Scientist: The target is a metal-dependent phosphohydrolase from Gammaproteobacteria.

Target sequence: MPTFSCEDYEEAMINFIAKEMNQDLAHDMNHVFRVVKTAKQLCKAEGAMLEVVLPAAYLHDCFSFPKNHPERSKSSAIAAEKALSFLEGLGYPSEYFDAIHHSILAHSYSANITPKTLEAKVVQDADRLDALGAIGIARCLQVSSN

Starting minibinder: MSLKEELKQVVTRLFRKKLKERGYSDEEIDRIIEEVKNHPQKAEETVELIHVPLIIEFRKNPKLKKIFLKL

Structure prediction before any mutation:
């Protein structure tokens, strides 16, 4: 029996998120790839479970309400449910589902949910740092001395 | 030292370390850091060099993370 490797599912996750984001036109696949890159590096550096981090990072934006939608704060909960339905249909091991759900649910600042696992913290930090971008880091360099 | 000044020193130190590893001189590093400061949209690749170590620093000092998120 071959051992489970979450990387074997990576192409399927990429194809899924690319389809979901193209339908909404405003989504940025480059954001997803940058978050995944950072999350993988953090996962290795901090000993987080890649089996949770990888699908959570790829799929965290698979659903988003339009800007100014009255239920925009619910986007991450809907994204979490949509991601689990996809992973279930793919045959992904269900033992990781609760952790993946939490990581997607807690990633968004607007959901105001404190990440409770290292995996959720990894995904949240990777996402937030990408959203603040080079401008956020430039502000640190602009701090006045004295 | 204020937390904002400490955050600046951490970010500056991380850039200098990563750029020195890539073979840049101290003078070149100073110019690159100034470019990030003044033209961040053109410096996305440079900024990515410190993403992981910066997050790791924030784990060790959550007060710095809090200030960073509020700038």
């Amino acid at each position: 029996m071959p051992t489970f490797s979450c990387e074997d599912y990576e192409e399927a996750m990429i194809n899924f998120i690319a389809k979901e984001m193209n339908q909404d036109l405003a989504h940025d696949m480059n954001h997803v790839f940058r978050v995944v890159k950072t999350a993988k590096q953090l996962c290795k550096a901090e000993g987080a479970m890649l089996e949770v981090v990888l699908p959570a990072a790829y799929l965290h934006d698979c659903f988003s309400f339009p800007k100014n939608h009255p239920e925009r704060s619910k986007s991450s909960a809907i994204a979490a449910e949509k991601a689990l339905s996809f992973l279930e249909g793919l045959g992904y091991p269900s033992e990781y589902f609760d952790a993946i759900h939490h990581s997607i649910l807690a990633h968004s600042y607007s959901a105001n949910i404190t990440p409770k696992t290292l995996e959720a913290k990894v995904v949240q930090d990777a996402d937030r740092l990408d959203a603040l971008g080079a401008i956020g880091i430039a502000r640190c360099l602009q701090v006045s001395s004295n | 030292m204020s937390l904002k000044e400490e955050l600046k020193q951490v970010v500056t130190r991380l850039f200098r370390k990563k750029l020195k590893e890539r073979g840049y001189s101290d003078e070149e590093i100073d110019r690159i850091i100034e470019e990030v400061k003044n033209h961040p949209q053109k410096a996305e690749e440079t900024v990515e060099l410190i993403h992981v170590p910066l997050i790791i620093e924030f784990r060790k000092n959550p007060k710095l993370k809090k200030i960073f998120l509020k700038l």

Colleague: All structures and binding outcomes here are computed predictions, and none has been measured.

Scientist: Is binding better after changing the binder's Lys8 to Leu, or not?

Colleague: Not better; it's predicted to be worse. In the first helix, Lys8 lies against the target's Cys140, Leu141 and Val143 and hydrogen-bonds to Val143's backbone. Leucine, shorter and without a polar tip, keeps only the Leu141 contact.

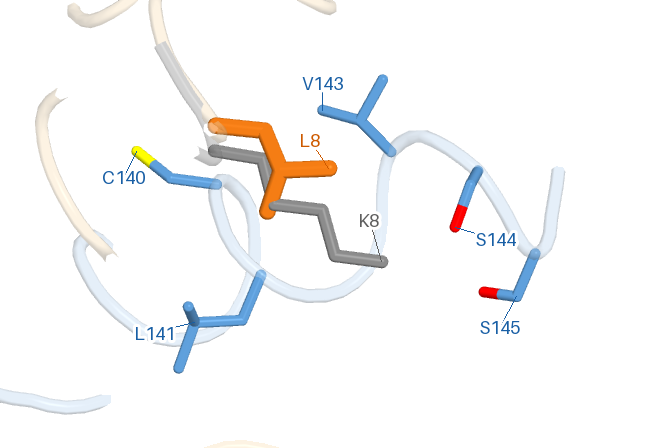
Lys8 to Leu near Cys140, Leu141 and Val143, with the old side chain gray, the new one orange and target residues blue. Each close-up shows one of several predicted models, with close polar atoms joined by dashes; a bond that most other predictions lack is treated as absent in the text.

Scientist: I'm worried Phe68 to Arg might wreck binding. Should I be?

Colleague: Yes, predicted binding worsens sharply. Phe68, in the fourth helix, nestles among the target's Leu129, Leu132, Gly136, Ile137 and Cys140. Arginine finds no lasting contact, and the binder shifts, rearranging its first helix's contacts. This nonpolar patch probably accommodates a charge poorly.

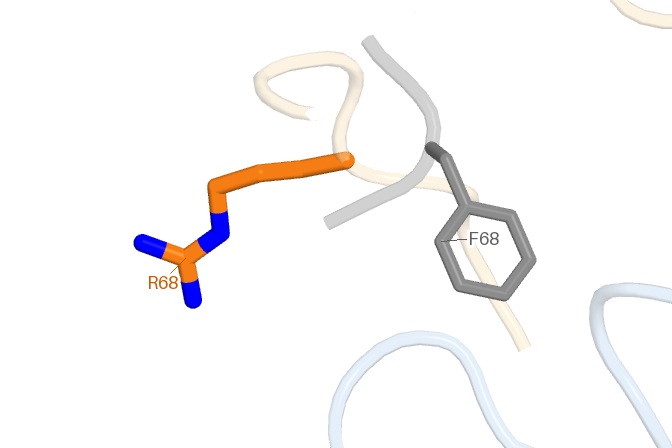
Phe68 to Arg, with the old binder overlaid on the new pose and no target residue near enough to draw.

Scientist: Lys65 to Glu: keep or toss?

Colleague: Toss; modelled binding is far worse. Lys65, also in the fourth helix, forms a salt bridge with the target's Asp125. Glutamate pairs with the target's Arg128 instead but puts a negative charge beside Asp125, and the new bridge apparently can't compensate.

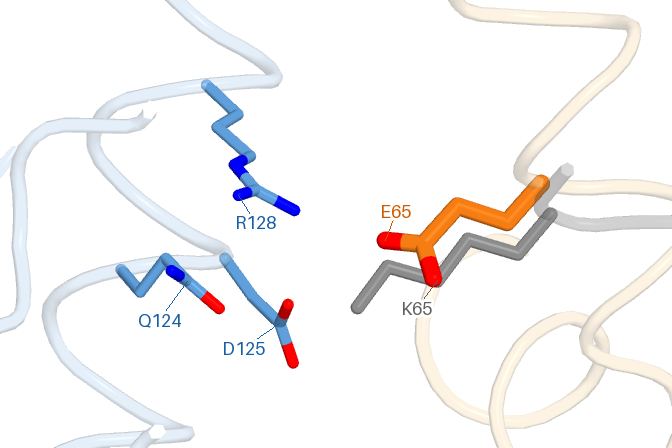
Lys65 to Glu beside the target's Asp125 and Arg128.

Scientist: Would Glu48 to Gly be a step backward?

Colleague: Yes, binding is expected to weaken. Glu48, in the third helix, makes a salt bridge with the target's Lys37. Glycine has no side chain to offer, and its flexibility may also unsettle the helix.

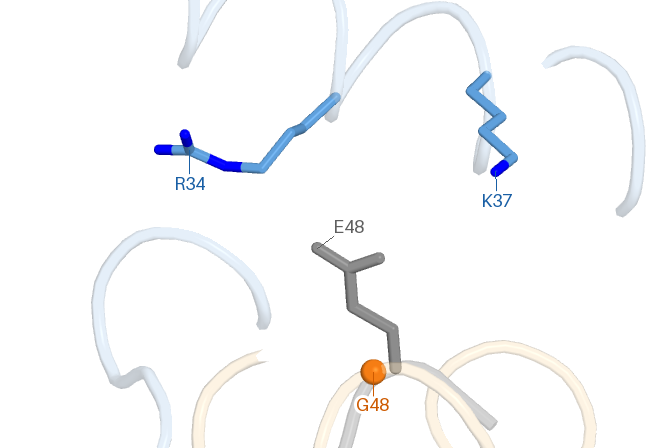
Glu48 to Gly near the target's Arg34 and Lys37.

Scientist: Is Glu44 to Met an upgrade?

Colleague: No, a predicted downgrade. Glu44, a turn earlier in that helix, has no consistent target contact in the starting design, and methionine only grazes the target's Ala134. The contacts don't explain this loss.

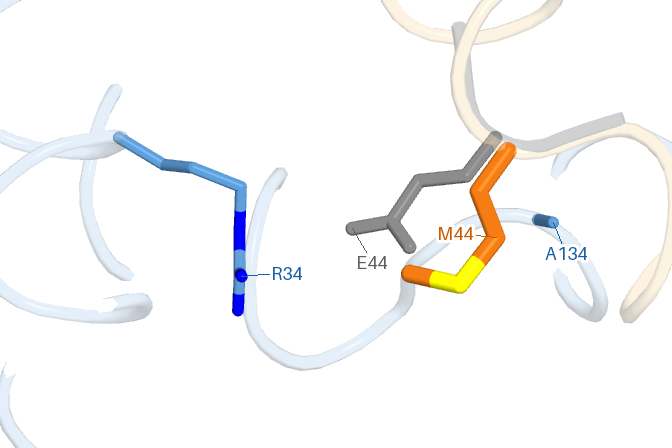
Glu44 to Met near the target's Arg34 and Ala134.

Scientist: In the model, does Val47 to Tyr tighten or loosen the complex?

Colleague: It loosens the modelled complex greatly. Val47, in the third helix, fits against the target's Ala134 and Ile137. Tyrosine reaches the target's Leu129, Gly133 and Ile137, even hydrogen-bonding to Leu129's backbone. Some new contacts appear elsewhere, but the binder's Lys8, Phe15 and Lys37 lose their packing against Leu141, Ile137 and Gln142, respectively. The ring is probably too bulky here.

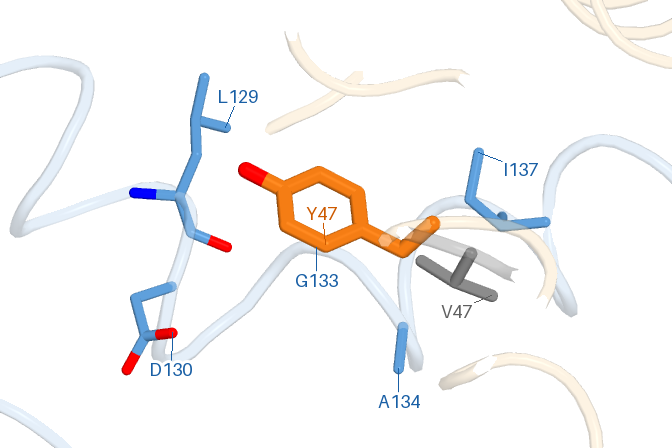
Val47 to Tyr among the target's Leu129, Gly133, Ala134 and Ile137.

Scientist: Does binding improve with Glu48 to Gln, or not?

Colleague: It does, by prediction, and this mutant becomes the running best. The salt bridge to the target's Lys37 goes, and glutamine rests against the target's Arg34. A neutral amide of similar length may suit this spot better, though the contacts don't show why that outweighs a salt bridge.

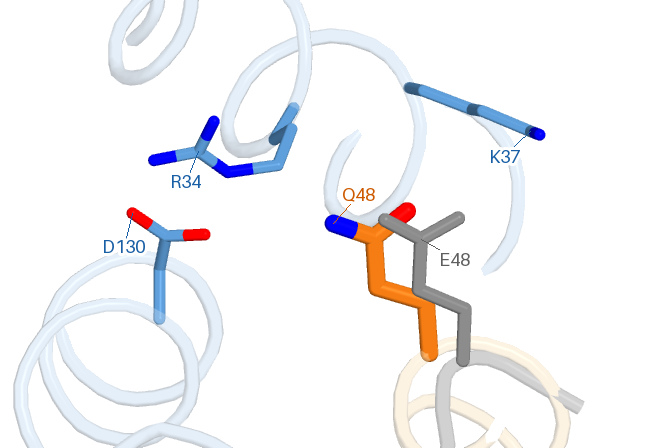
Glu48 to Gln near the target's Arg34, Lys37 and Asp130.

Scientist: With Gln48 carried forward, should I worry about Leu69 to Tyr?

Colleague: Yes, predicted binding falls steeply. Leu69, in the fourth helix, brushes the target's Arg128 and Leu132. Tyrosine leans more firmly on Arg128, but despite some gains elsewhere, the binder's Pro40 and Glu44 lose contacts with the target's Ala134, and its Leu71 leaves Arg139. Fitting the larger ring may disturb the wider interface.

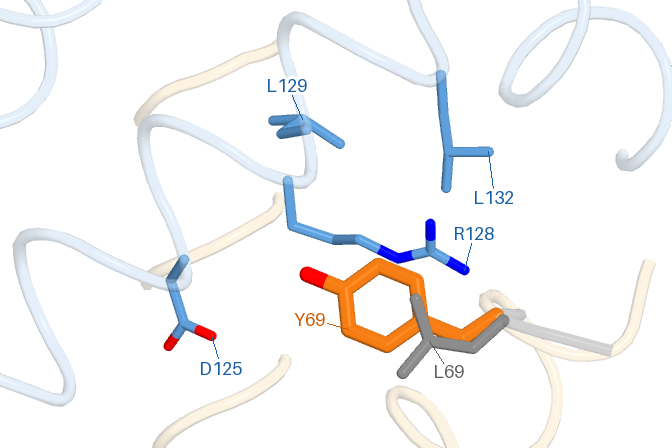
Leu69 to Tyr beside the target's Arg128 and Leu132.

Scientist: Keep or toss His51 to Leu?

Colleague: Toss; computed binding worsens. His51, in the third helix, sits against the target's Leu129, whereas leucine only skims Thr38, Leu129, Gly133 and Ile137. The first helix also trades contacts, with the binder's Lys8 losing its hydrogen bond to Val143. Histidine's flat ring may simply fit better.

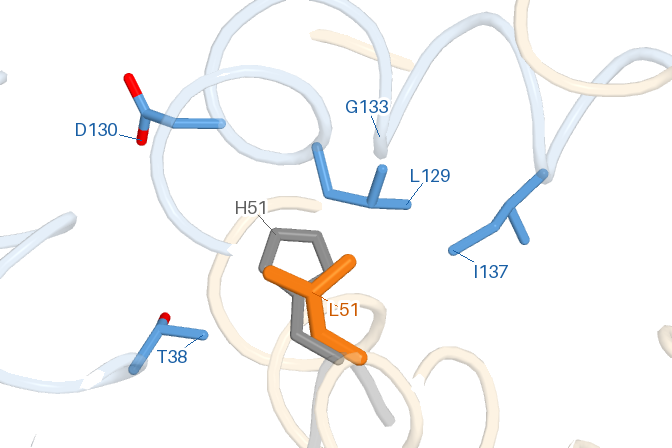
His51 to Leu among the target's Thr38, Leu129, Gly133 and Ile137.

Scientist: Would Glu44 to Phe set this binder back?

Colleague: Yes, a long way, according to the prediction. In the running best, unlike the starting design, Glu44 touches the target's Ala134 and hydrogen-bonds to its backbone. Phenylalanine still touches it but can't make that bond. Since methionine also fared worse, before the bond appeared, this position may generally prefer a polar side chain.

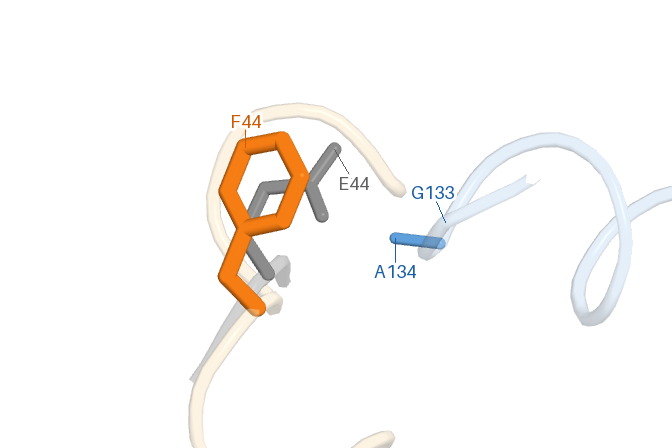
Glu44 to Phe beside the target's Gly133 and Ala134.

Scientist: Is Gln48 to Ala an upgrade?

Colleague: No, the model makes it a downgrade. Alanine loses the contact with the target's Arg34 and gains nothing. Together with the glycine mutant, this suggests that removing the charge isn't enough: position 48 needs the length to reach the target.

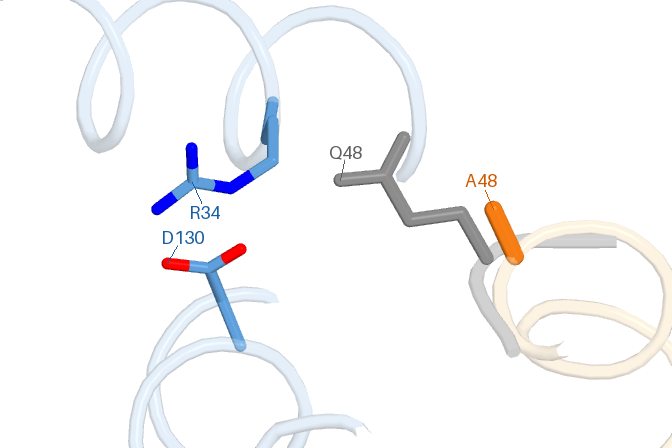
Gln48 to Ala near the target's Arg34 and Asp130.

Scientist: Does Lys8 to Val tighten or loosen the modelled complex?

Colleague: It's predicted to loosen it a great deal. Valine touches the target's Cys140, Val143 and Ser144 but gives up Leu141 and the hydrogen bond to Val143. The binder's Lys37 gains a hydrogen bond to Ser145, while its Ile50 parts from Ile137. As with leucine, lysine's reach and polar tip are probably missed.

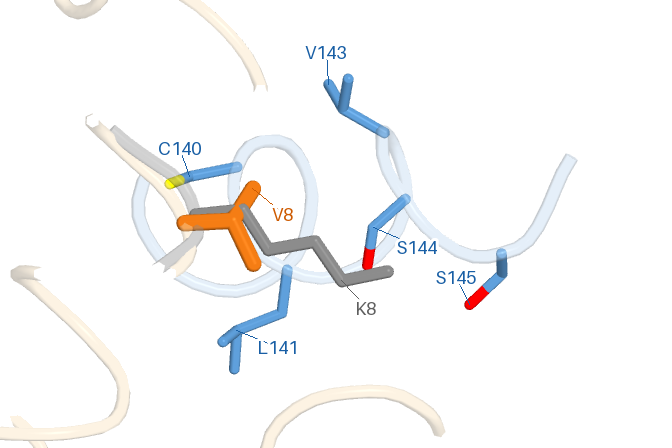
Lys8 to Val near the target's Cys140, Leu141, Val143 and Ser144.

Scientist: Is binding better after Ile33 to Val?

Colleague: Not better; predicted binding is about the same, so the running best keeps isoleucine. Either side chain in this second-helix position meets the target's Leu141, so the extra carbon seems to matter little.

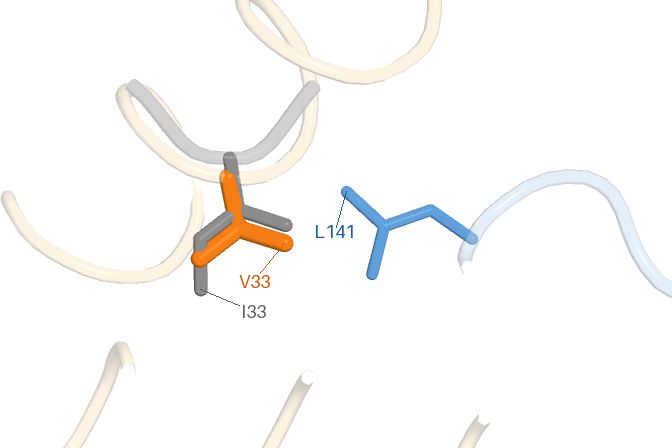
Ile33 to Val beside the target's Leu141.

Scientist: I'm worried Lys8 to Tyr might hurt binding. Should I be?

Colleague: Yes, it's expected to be much worse. Of lysine's partners on the target, tyrosine retains only Leu141, and its hydroxyl doesn't replace the bond to Val143's backbone. Leucine, valine and tyrosine all lose that bond, which suggests it matters.

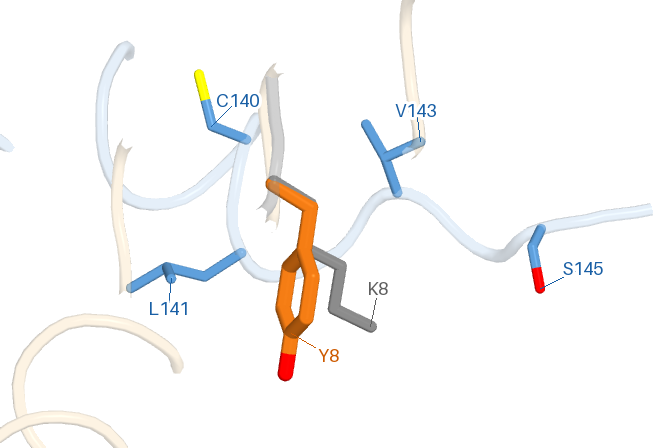
Lys8 to Tyr near the target's Cys140, Leu141 and Val143.

Scientist: And Pro40 to Val, keep or toss?

Colleague: Toss; the prediction is far worse. Pro40, at the start of the third helix, tucks against the target's Ala134, Ile135 and Ala138. With valine, the binder can't be placed reliably, so its new contacts are unknown. Proline's ring may both fit this surface and fix the local backbone.

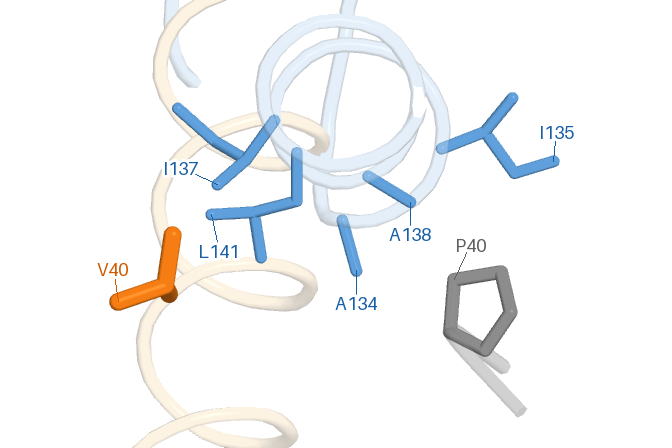
Pro40 to Val, overlaid on the earlier design's pose, near the target's Ala134, Ile135 and Ala138.

Scientist: Would Ile56 to Leu be a step backward?

Colleague: No, a predicted step forward, and this mutant becomes the running best. Ile56, late in the third helix, makes only glancing contact with the target's Leu42, Ala45 and Glu46, while leucine settles against them. It is the same size but branches farther from the backbone, which probably brings its bulk closer to the target.

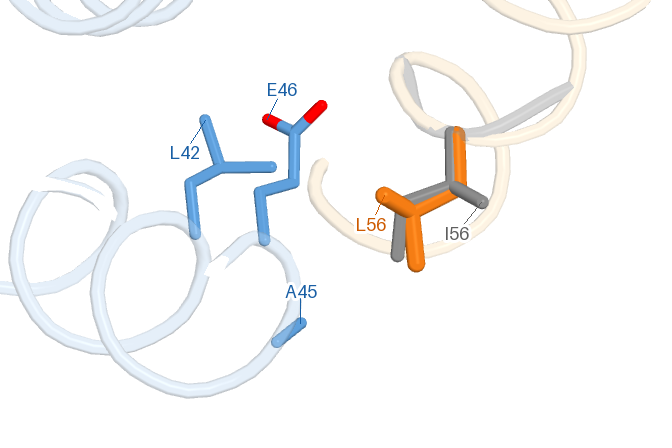
Ile56 to Leu beside the target's Leu42, Ala45 and Glu46.

Scientist: On top of Leu56, is Ile55 to Gly an upgrade?

Colleague: No, a severe downgrade in predicted binding. Ile55 sits against the target's Leu42, Asp125 and Leu129. With glycine, the model finds no trustworthy binding arrangement. The change likely removes a hydrophobic anchor and weakens the third helix too.

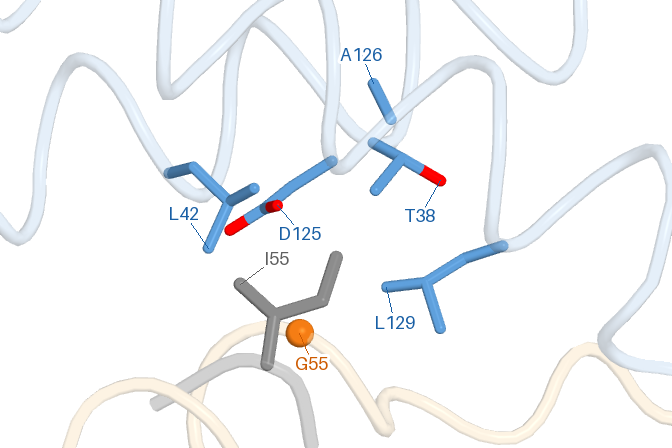
Ile55 to Gly near the target's Leu42, Asp125 and Leu129.

Scientist: Which design is best overall?

Colleague: The one carrying Glu48 to Gln and Ile56 to Leu. It is predicted to bind better than the starting design, with a confidently modelled interface.

Final sequence: MSLKEELKQVVTRLFRKKLKERGYSDEEIDRIIEEVKNHPQKAEETVQLIHVPLILEFRKNPKLKKIFLKL

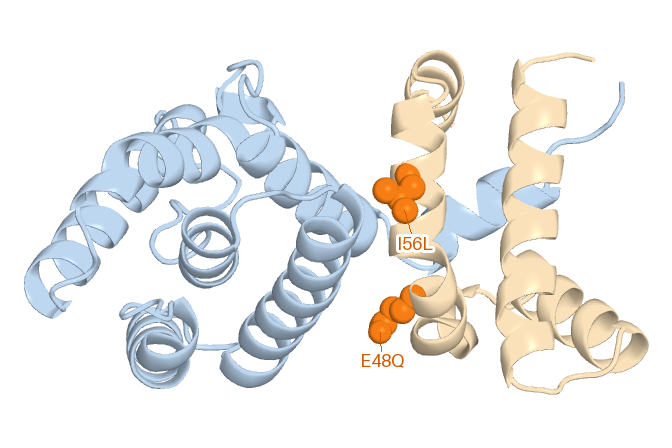
The final complex, with the target pale blue, the binder pale orange and the changed side chains, Gln48 and Leu56, as orange spheres.

Scientist: What does this target want from a binder?

Colleague: The predictions favor well-fitted nonpolar side chains over the target's helical surface. On the binder, that means Phe68 against the patch around Leu129 and Ile137, Ile55 and Leu56 around Leu42, and compact Pro40 and Val47 by Ala134. Binder position 33 takes isoleucine or valine against Leu141.

They also favor particular polar partners: the binder's Lys8 for the target's Val143 backbone, Lys65 for Asp125, Glu44 by Ala134, His51 against Leu129 and a long, neutral Gln48 by Arg34. The binder's Arg59 also pairs with Glu46 and Asp125, though no mutant tests it.

They argue against putting a charge into the nonpolar patch, an acid beside the target's Asp125, or tyrosine at binder position 47 or 69. They likewise disfavor hydrophobic replacements for the binder's Lys8 and Glu44, and trimming away the side chain at 48 or 55.